# Fitting a nanobody to an archaeal DUF302 protein

The site on this archaeal DUF302 domain-containing protein posed a mixed chemical problem: charged side chains lay among aromatic and aliphatic ones, so a binder had to cover greasy surface without stranding charges away from water.

Target sequence: MVNVNSFLVDWTIRFLENKDAIRKEIVNIEKNVSGFDFAVHYMDKVKYFIIVSILVDRLFNEIKNEDYIGFITLNNLANIRFTVSNWKRLIGFKSLNIFFVNPFSSLNKVWTINPYTHDKICDKTSLELGLKSIAQMVESIGMEELNNKIKLLKEESVL

Starting nanobody: EVQLQASGGGLVQAGGSLRLSCAASGRTFSSNNMAWFRQAPGKEREFVTAIVPALGKTSYTDSVKGRFTISRDNAKNTVYLEMNSLKPEDTAVYYCATDDMFSIGNIFDEKEYDYWGQGTQVTVSS

The two are predicted to dock like this:
């Protein structure tokens, strides 16, 4: 059985470190912190990340609106529709970012939204169409395809 | 090292105009959020405007909408704030700021911005 959660944790950490390669603002990264998959420590703040391949309602019970939170989810229609359907709750968490990822995309691999900011600066009447348009910058992926591609990747590295 | 240099402030009569500049050095910021904040004497620093490349949008605090315009010249690595119809309540030190491009967050929160200019004074007299 391939561990998708462990793969996405490691992949996301490498993604964040690569983006930080020039500025080097990350002080430390700590795994398995207080119910989060990892925490990224900066000089003046901590950002907490949770891998949530399929967005679910109970996530809101575990976060505080004053915290810097990142949800790492798969780039697919179901997760976009969850985001739209729960928009009113999401905008209450001012420092919540949702990262829609596909590690195997031949295009861009990540797009991110801060629902609070998006709600303040974009027209609500086109919310779903707007998110779907941005999401096309990253290839769509579901859990089954992700599992299969992780398995193939590990088989290739052994050979 | 990344540095931001804000300039273009001064004394102007109410109803007048000014153009502020924020020149960045050390690297290109074409993909980063860039914002102007201001701080009047005895008050907390407040959000004025931002340009958000990932969304293709700009945002303005209500008190400056229709009067202020943010723009960017990527070739010069510079952000501008055109300020028209200035009022005495616009008197403040104006600061420019930029974030890390993957620290996409609450653009209205000054803690989301990693680099800050020294500020430029704008004084609007009656």
């Amino acid at each position: 059985m391939v561990n998708v959660n462990s793969f996405l944790v490691d992949w996301t950490i490498r993604f964040l470190e690569n983006k930080d390669a020039i500025r080097k603002e990350i002080v430390n990264i700590e795994k398995n912190v207080s119910g989060f998959d990892f925490a990224v420590h900066y000089m003046d703040k901590v950002k907490y990340f949770i891998i949530v391949s399929i967005l679910v309602d109970r996530l809101f019970n575990e976060i505080k609106n004053e915290d810097y939170i990142g949800f790492i989810t798969l780039n697919n229609l179901a997760n976009i529709r969850f985001t739209v359907s729960n928009w009113k709750r999401l905008i209450g968490f001012k420092s919540l970012n949702i990262f829609f990822v596909n590690p195997f995309s031949s295009l861009n691999k990540v797009w991110t939204i801060n629902p609070y900011t998006h709600d303040k600066i974009c027209d609500k009447t086109s919310l779903e169409l707007g998110l779907k348009s941005i999401a096309q910058m990253v290839e769509s992926i579901g859990m089954e395809e992700l599992n299969n591609k992780i398995k193939l990747l590990k088989e290739e590295s052994v050979l | 090292e990344v540095q931001l240099q804000a300039s273009g402030g001064g004394l102007v009569q109410a109803g007048g105009s000014l153009r502020l500049s924020c020149a960045a050095s050390g690297r290109t910021f074409s993909s980063n959020n860039m914002a102007w904040f201001r701080q009047a004497p005895g008050k907390e620093r407040e959000f004025v405007t931002a340009i958000v490349p990932a969304l293709g949008k700009t945002s303005y605090t209500d008190s400056v909408k229709g009067r202020f315009t943010i723009s960017r010249d990527n070739a010069k690595n510079t952000v501008y704030l055109e300020m028209n119809s200035l009022k005495p309540e616009d008197t403040a030190v104006y600061y420019c700021a930029t974030d890390d491009m993957f620290s996409i967050g609450n653009i209205f929160d000054e803690k989301e911005y990693d680099y800050w200019g020294q500020g430029t004074q704008v004084t609007v007299s009656s």

All structures and changes in binding described here were computed, not measured. Numbering runs sequentially along each chain, with no antibody scheme.

Initially, the binder's CDR2 loop rested around target Ile121, while CDR3 reached target Arg23, Tyr68, Tyr116, Thr117 and Lys120. In each trial, a script made replacements in the working design, the best one so far.

## Trial 1: phenylalanine in place of Leu55, serine in place of Ile107

Binder Leu55 touched target His118 and Ile121; Ile107 lay against target Thr117, hydrogen-bonding through its backbone. Introducing both replacements was predicted to lower binding sharply. No reliable pose emerged, so crowding at 55 and lost packing at 107 remained guesses.

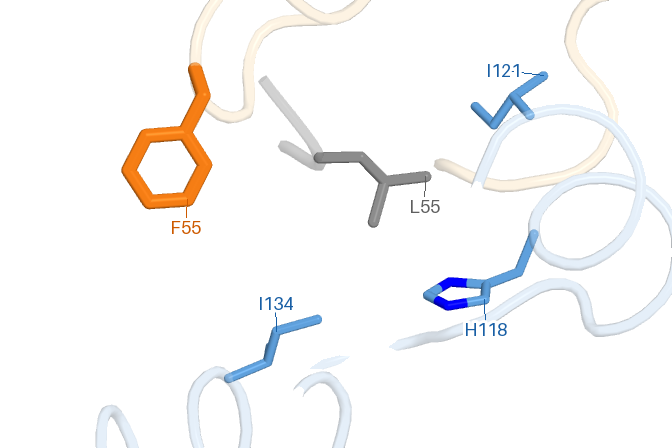
Phenylalanine in place of Leu55, overlaid on the earlier pose near target His118 and Ile121 (old side chain gray, new orange, target blue). In every panel, a dashed line is a polar contact in that particular model; the discussion ignores those that don't recur across predictions.

## Trial 2: proline in place of Phe102

Binder Phe102 had no consistent target partner. Where proline replaced it, predicted affinity slipped. The binder could not be placed confidently; proline may have restricted the loop's backbone.

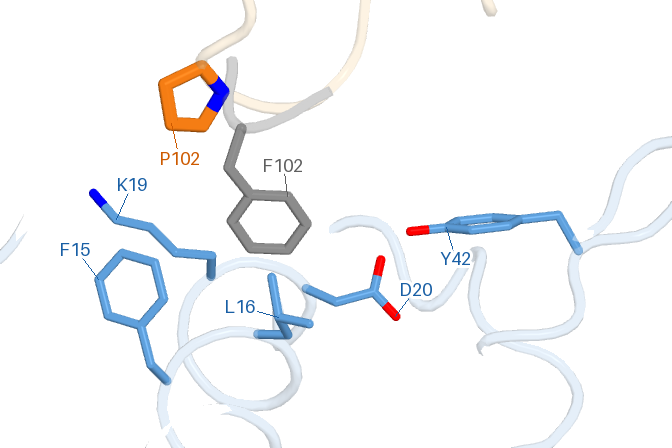
Proline in place of Phe102, overlaid on the earlier pose near target Leu16 and Lys19.

## Trial 3: lysine in place of Arg27, tryptophan in place of Phe108

Binder Arg27, in CDR1, made no lasting contact, while Phe108 leaned on target Tyr116 and Lys120. Under these replacements, computed affinity moved far downward. The pose was uncertain, leaving the cause unresolved.

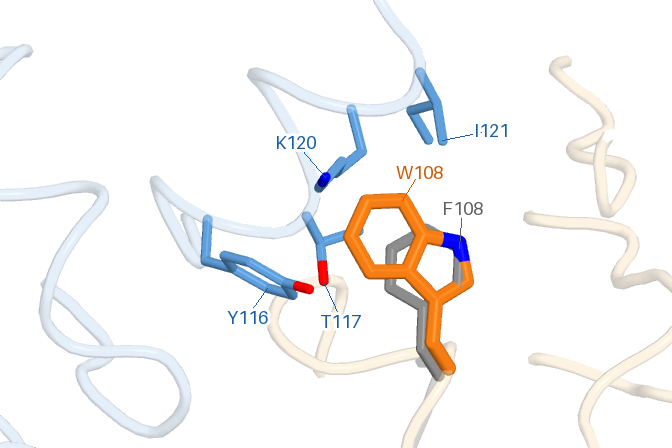
Tryptophan in place of Phe108, overlaid on the earlier pose near target Tyr116 and Lys120.

## Trial 4: valine in place of Phe102

Binder Phe102 still lacked a steady partner. Scoring placed the valine variant above the working design, and it was carried forward. Val102 met target Lys19, while binder Ile104 and Asn106 gained hydrogen bonds to target Thr112 and Lys94, respectively. A smaller hydrophobic residue without proline's constraint probably let the loop settle.

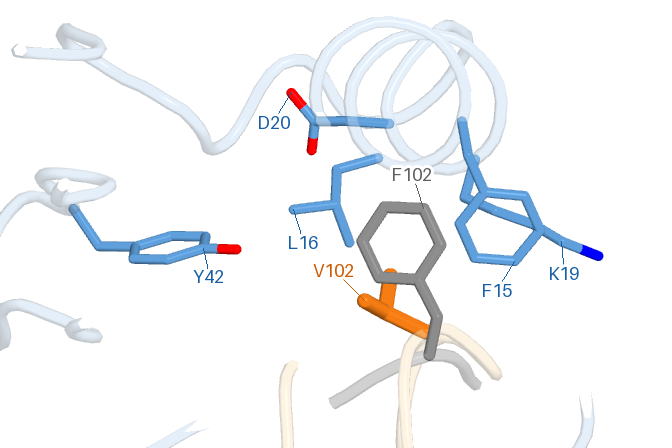
Valine in place of Phe102, near target Leu16, Lys19 and Tyr42.

## Trial 5: aspartate in place of Met101

Binder Met101 held no stable contact. The aspartate variant was predicted to bind better and was kept. Asp101 only grazed target Lys19, and the bond to target Lys94 disappeared, so contacts explained little. Longer-range attraction to nearby positive charges may have helped.

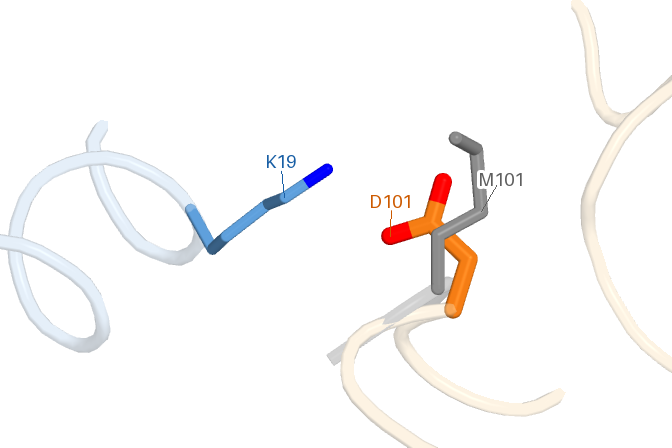
Aspartate in place of Met101, near target Lys19.

## Trial 6: aspartate in place of Ser103

Binder Ser103 sat against target Asn97, Phe99 and Thr112. Introducing aspartate was predicted to leave binding about the same, and serine stayed. Asp103 formed a salt bridge with target Lys47 but left Thr112; the cost of dehydrating a carboxylate may have offset the new pairing.

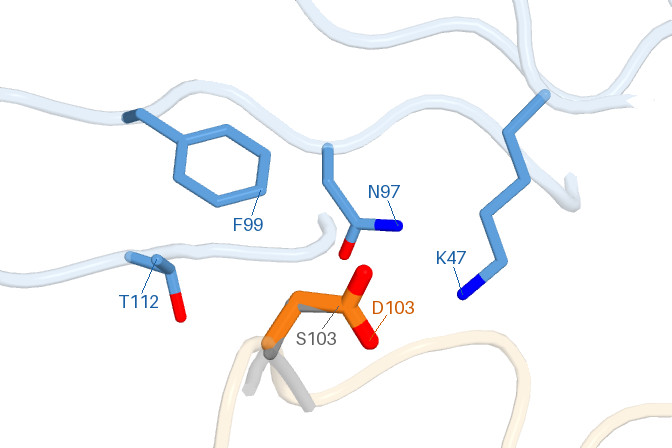
Aspartate in place of Ser103, near target Lys47, Asn97 and Phe99.

## Trial 7: aspartate in place of Ser103, leucine in place of Tyr115

Binder Ser103 had those same partners, and Tyr115 rested on target Arg23. Where both replacements were made, predicted affinity climbed, and both were kept. Asp103 paired with target Lys47, hydrogen-bonded to Asn97 and retained Thr112; Leu115 merely brushed Arg23. Since aspartate alone had been neutral, leucine seemingly contributed, by itself or in combination.

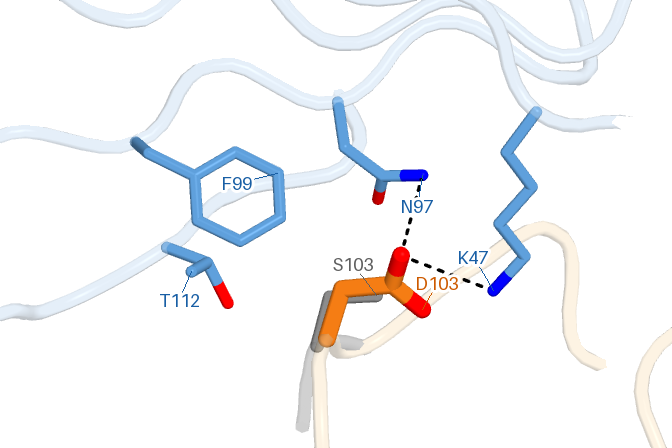
Aspartate in place of Ser103 in the double variant, near target Lys47, Asn97 and Thr112.

## Trial 8: leucine in place of Ile104, methionine in place of Lys111

The backbones of binder Ile104 and Lys111 hydrogen-bonded to target Thr112 and Lys45, respectively. Under these replacements, modelled affinity moved steeply downward. Leu104 reached target Trp111, Ile113 and Ile134 and bonded to the target backbone, while Met111 met target Glu25, Tyr42 and Lys45. However, the binder shifted, pulling its Val52 and Lys57 off target Ile121, which perhaps outweighed the new contacts.

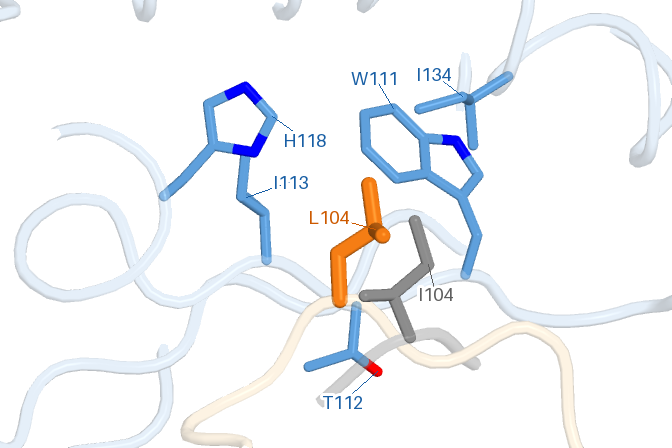
Leucine in place of Ile104, near target Trp111 and Ile113, with the old binder overlaid on the new pose.

## Trial 9: asparagine in place of both Ile104 and Asp114

Binder Ile104 bonded to target Thr112; Asp114 paired with target Lys45 but sat beside the target's negative Glu25. Scoring put the variant above the working design, and both replacements were adopted. Asn104 made only glancing contacts, while binder Asn114 hydrogen-bonded to Glu25 and Lys45, and binder Asp100 took up a salt bridge with Lys45. Relief of repulsion was a plausible cause, though neither replacement was tested alone.

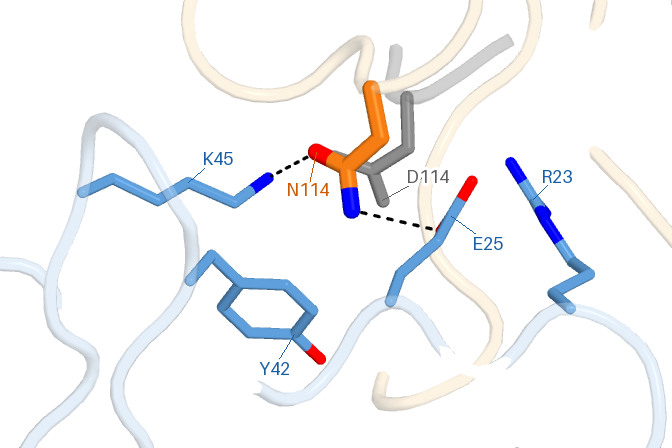
Asparagine in place of Asp114, near target Glu25 and Lys45.

## Trial 10: glutamate in place of Arg27, arginine in place of Lys111

Binder Arg27 now touched target Ile22 and the like-charged Arg23; Lys111 bonded to target Lys45. The double variant was predicted to bind worse. Glu27 paired with Arg23, and Arg111 added a hydrogen bond to target Tyr68, but binder Asp100 lost target Tyr42 and Lys45. Local gains may have come at CDR3's expense.

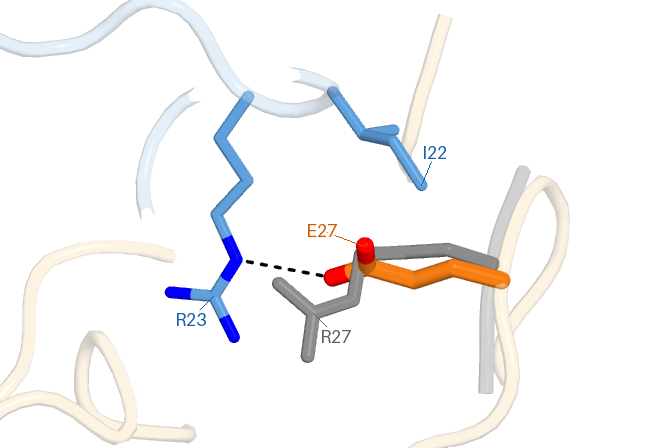
Glutamate in place of Arg27, near target Ile22 and Arg23.

## Trial 11: asparagine in place of Asp109

Binder Asp109 touched and hydrogen-bonded to target Tyr68. Introducing asparagine left predicted binding essentially intact, and it was not adopted. The hydrogen bond survived, suggesting that it needed no charge.

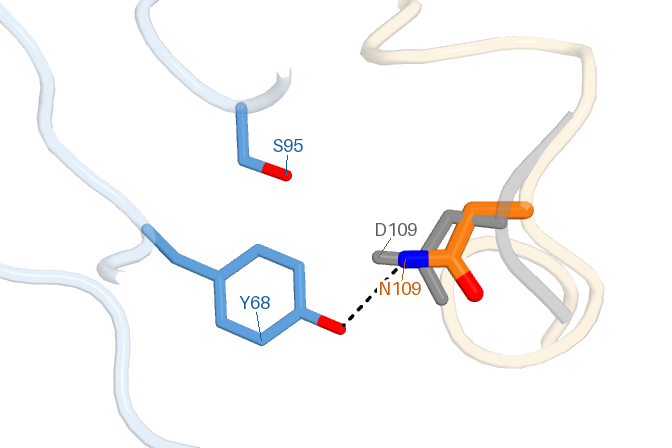
Asparagine in place of Asp109, near target Tyr68 and Ser95.

## Trial 12: alanine in place of Asn114

Binder Asn114 hydrogen-bonded to target Glu25 and Lys45. Where alanine replaced it, computed affinity was preserved, and asparagine stayed. Ala114 touched Glu25 without either bond, so avoiding negative charge here may have mattered more than hydrogen bonding.

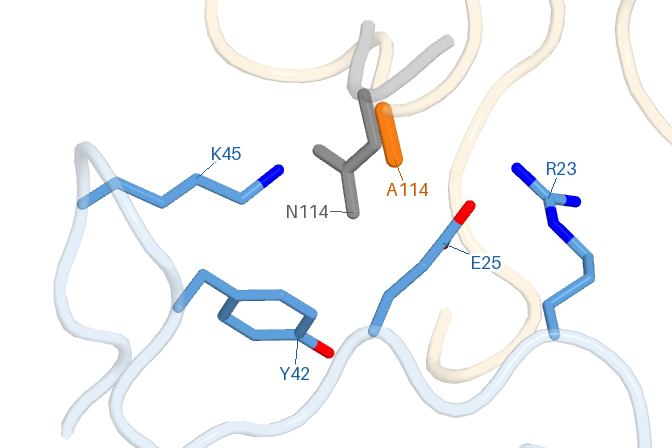
Alanine in place of binder Asn114, near target Glu25 and Lys45.

## Trial 13: alanine in place of Leu55, methionine in place of Asn106

Binder Leu55 covered target Ile121 and Cys122; Asn106 lay against target Lys94 and Tyr116. Under these replacements, expected affinity moved far downward. No dependable pose was found; lost hydrophobic cover or an ill-fitting methionine could have been responsible.

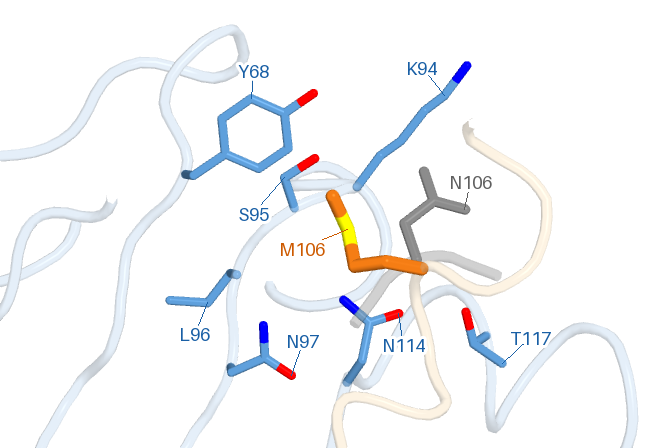
Methionine in place of Asn106, overlaid on the earlier pose near target Lys94 and Asn97.

## Trial 14: isoleucine in place of Asp101

Binder Asp101 by now touched target Lys19 and formed a salt bridge with Arg23. Scoring placed isoleucine below the working design. Ile101 contacted target Lys19, Asp20, Ile26 and Tyr42 but could not pair with Arg23. As with methionine earlier, a greasy side chain seemed less suitable than a negative one.

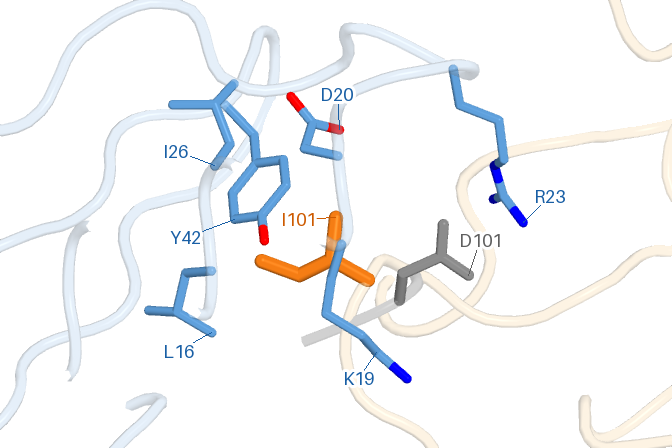
Isoleucine in place of Asp101, near target Lys19 and Arg23.

## Trial 15: aspartate in place of Asn32

Binder Asn32, in CDR1, skimmed target Arg23. The aspartate variant was predicted to bind worse. Asp32 found no steady partner, while binder Asp100 paired with Arg23 and Asp101 with target Lys47, and binder Arg27 and Asp99 lost contacts with Arg23. The extra charge may have disturbed an established network.

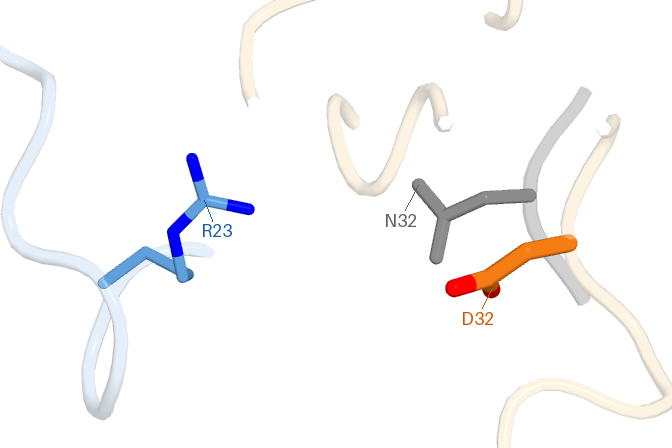
Aspartate in place of Asn32, near target Arg23.

## Trial 16: phenylalanine in place of Tyr113

Binder Tyr113 scarcely reached target Lys45. Introducing phenylalanine left modelled binding about level, and tyrosine stayed. Phe113 made no persistent contact, so the hydroxyl probably contributed little.

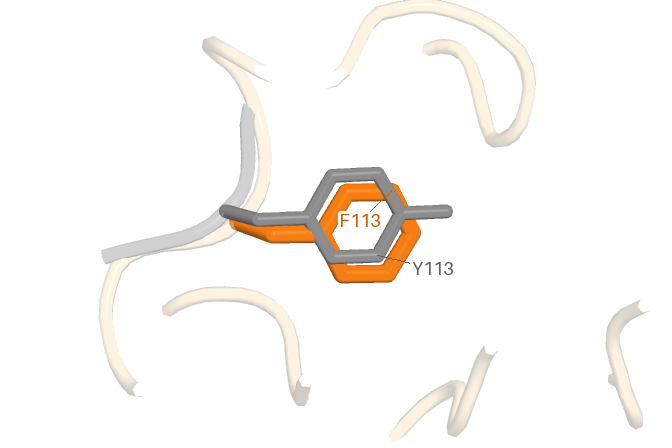
Phenylalanine in place of Tyr113, with no target residue close enough to draw.

## Trial 17: tryptophan in place of Asp100, valine in place of Asn114

Binder Asp100 touched target Tyr42 and paired with Lys45 and Lys47; binder Asn114 bonded to target Glu25 and Lys45. Where both replacements were made, predicted affinity fell sharply. Trp100 rested on target Arg23, which Val114 only grazed. Losing the salt bridges was a likely cause, given alanine's tolerance at 114, but valine's effect was not isolated.

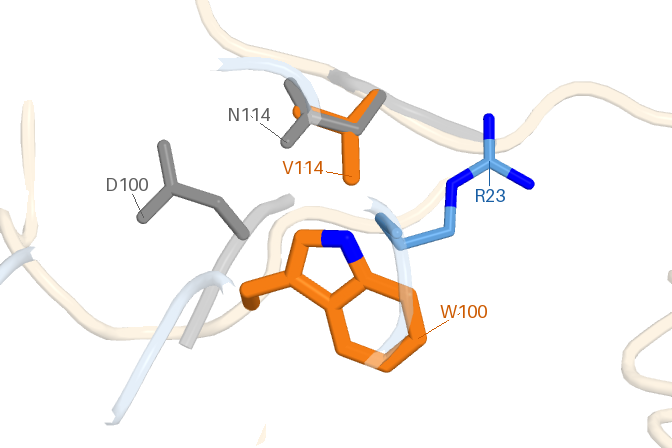
Tryptophan in place of Asp100 and valine in place of Asn114, near target Arg23, with the old binder overlaid on the new pose.

## The resulting design

The best design came from trial 9, carrying Asp101, Val102, Asp103, Asn104, Asn114 and Leu115. It was predicted to bind far better than the start, with a confidently modelled interface.

Final sequence: EVQLQASGGGLVQAGGSLRLSCAASGRTFSSNNMAWFRQAPGKEREFVTAIVPALGKTSYTDSVKGRFTISRDNAKNTVYLEMNSLKPEDTAVYYCATDDDVDNGNIFDEKEYNLWGQGTQVTVSS

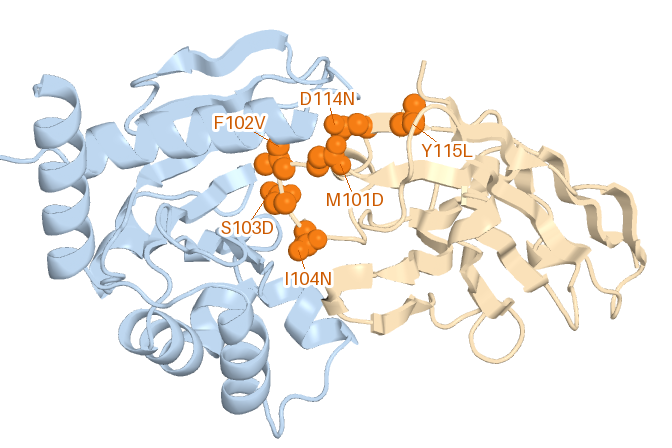
The final complex, with the target pale blue, the binder pale orange and changed side chains as orange spheres.

## What this target wants

The predictions favored CDR3 carboxylates facing the target's basic residues: binder Asp100 with Lys45 and Lys47, Asp101 with Arg23, and Asp103 and Glu112 with Lys47. They preferred compact, hydrophobic valine at binder position 102, finally against target Leu16 and Phe49, and apparently a neutral residue at 114, beside target Glu25. Either an acid or an amide served at 109, facing target Tyr68.

They also favored keeping binder Val52, Leu55 and Lys57 against target Ile121, and binder Gly105 through Phe108 around target Tyr116 and Thr117, although that evidence came from paired replacements. They disfavored proline at 102, hydrophobic residues at 101 and probably 100, and extra CDR1 acids in the variants tried. New contacts that displaced established ones were often a poor trade.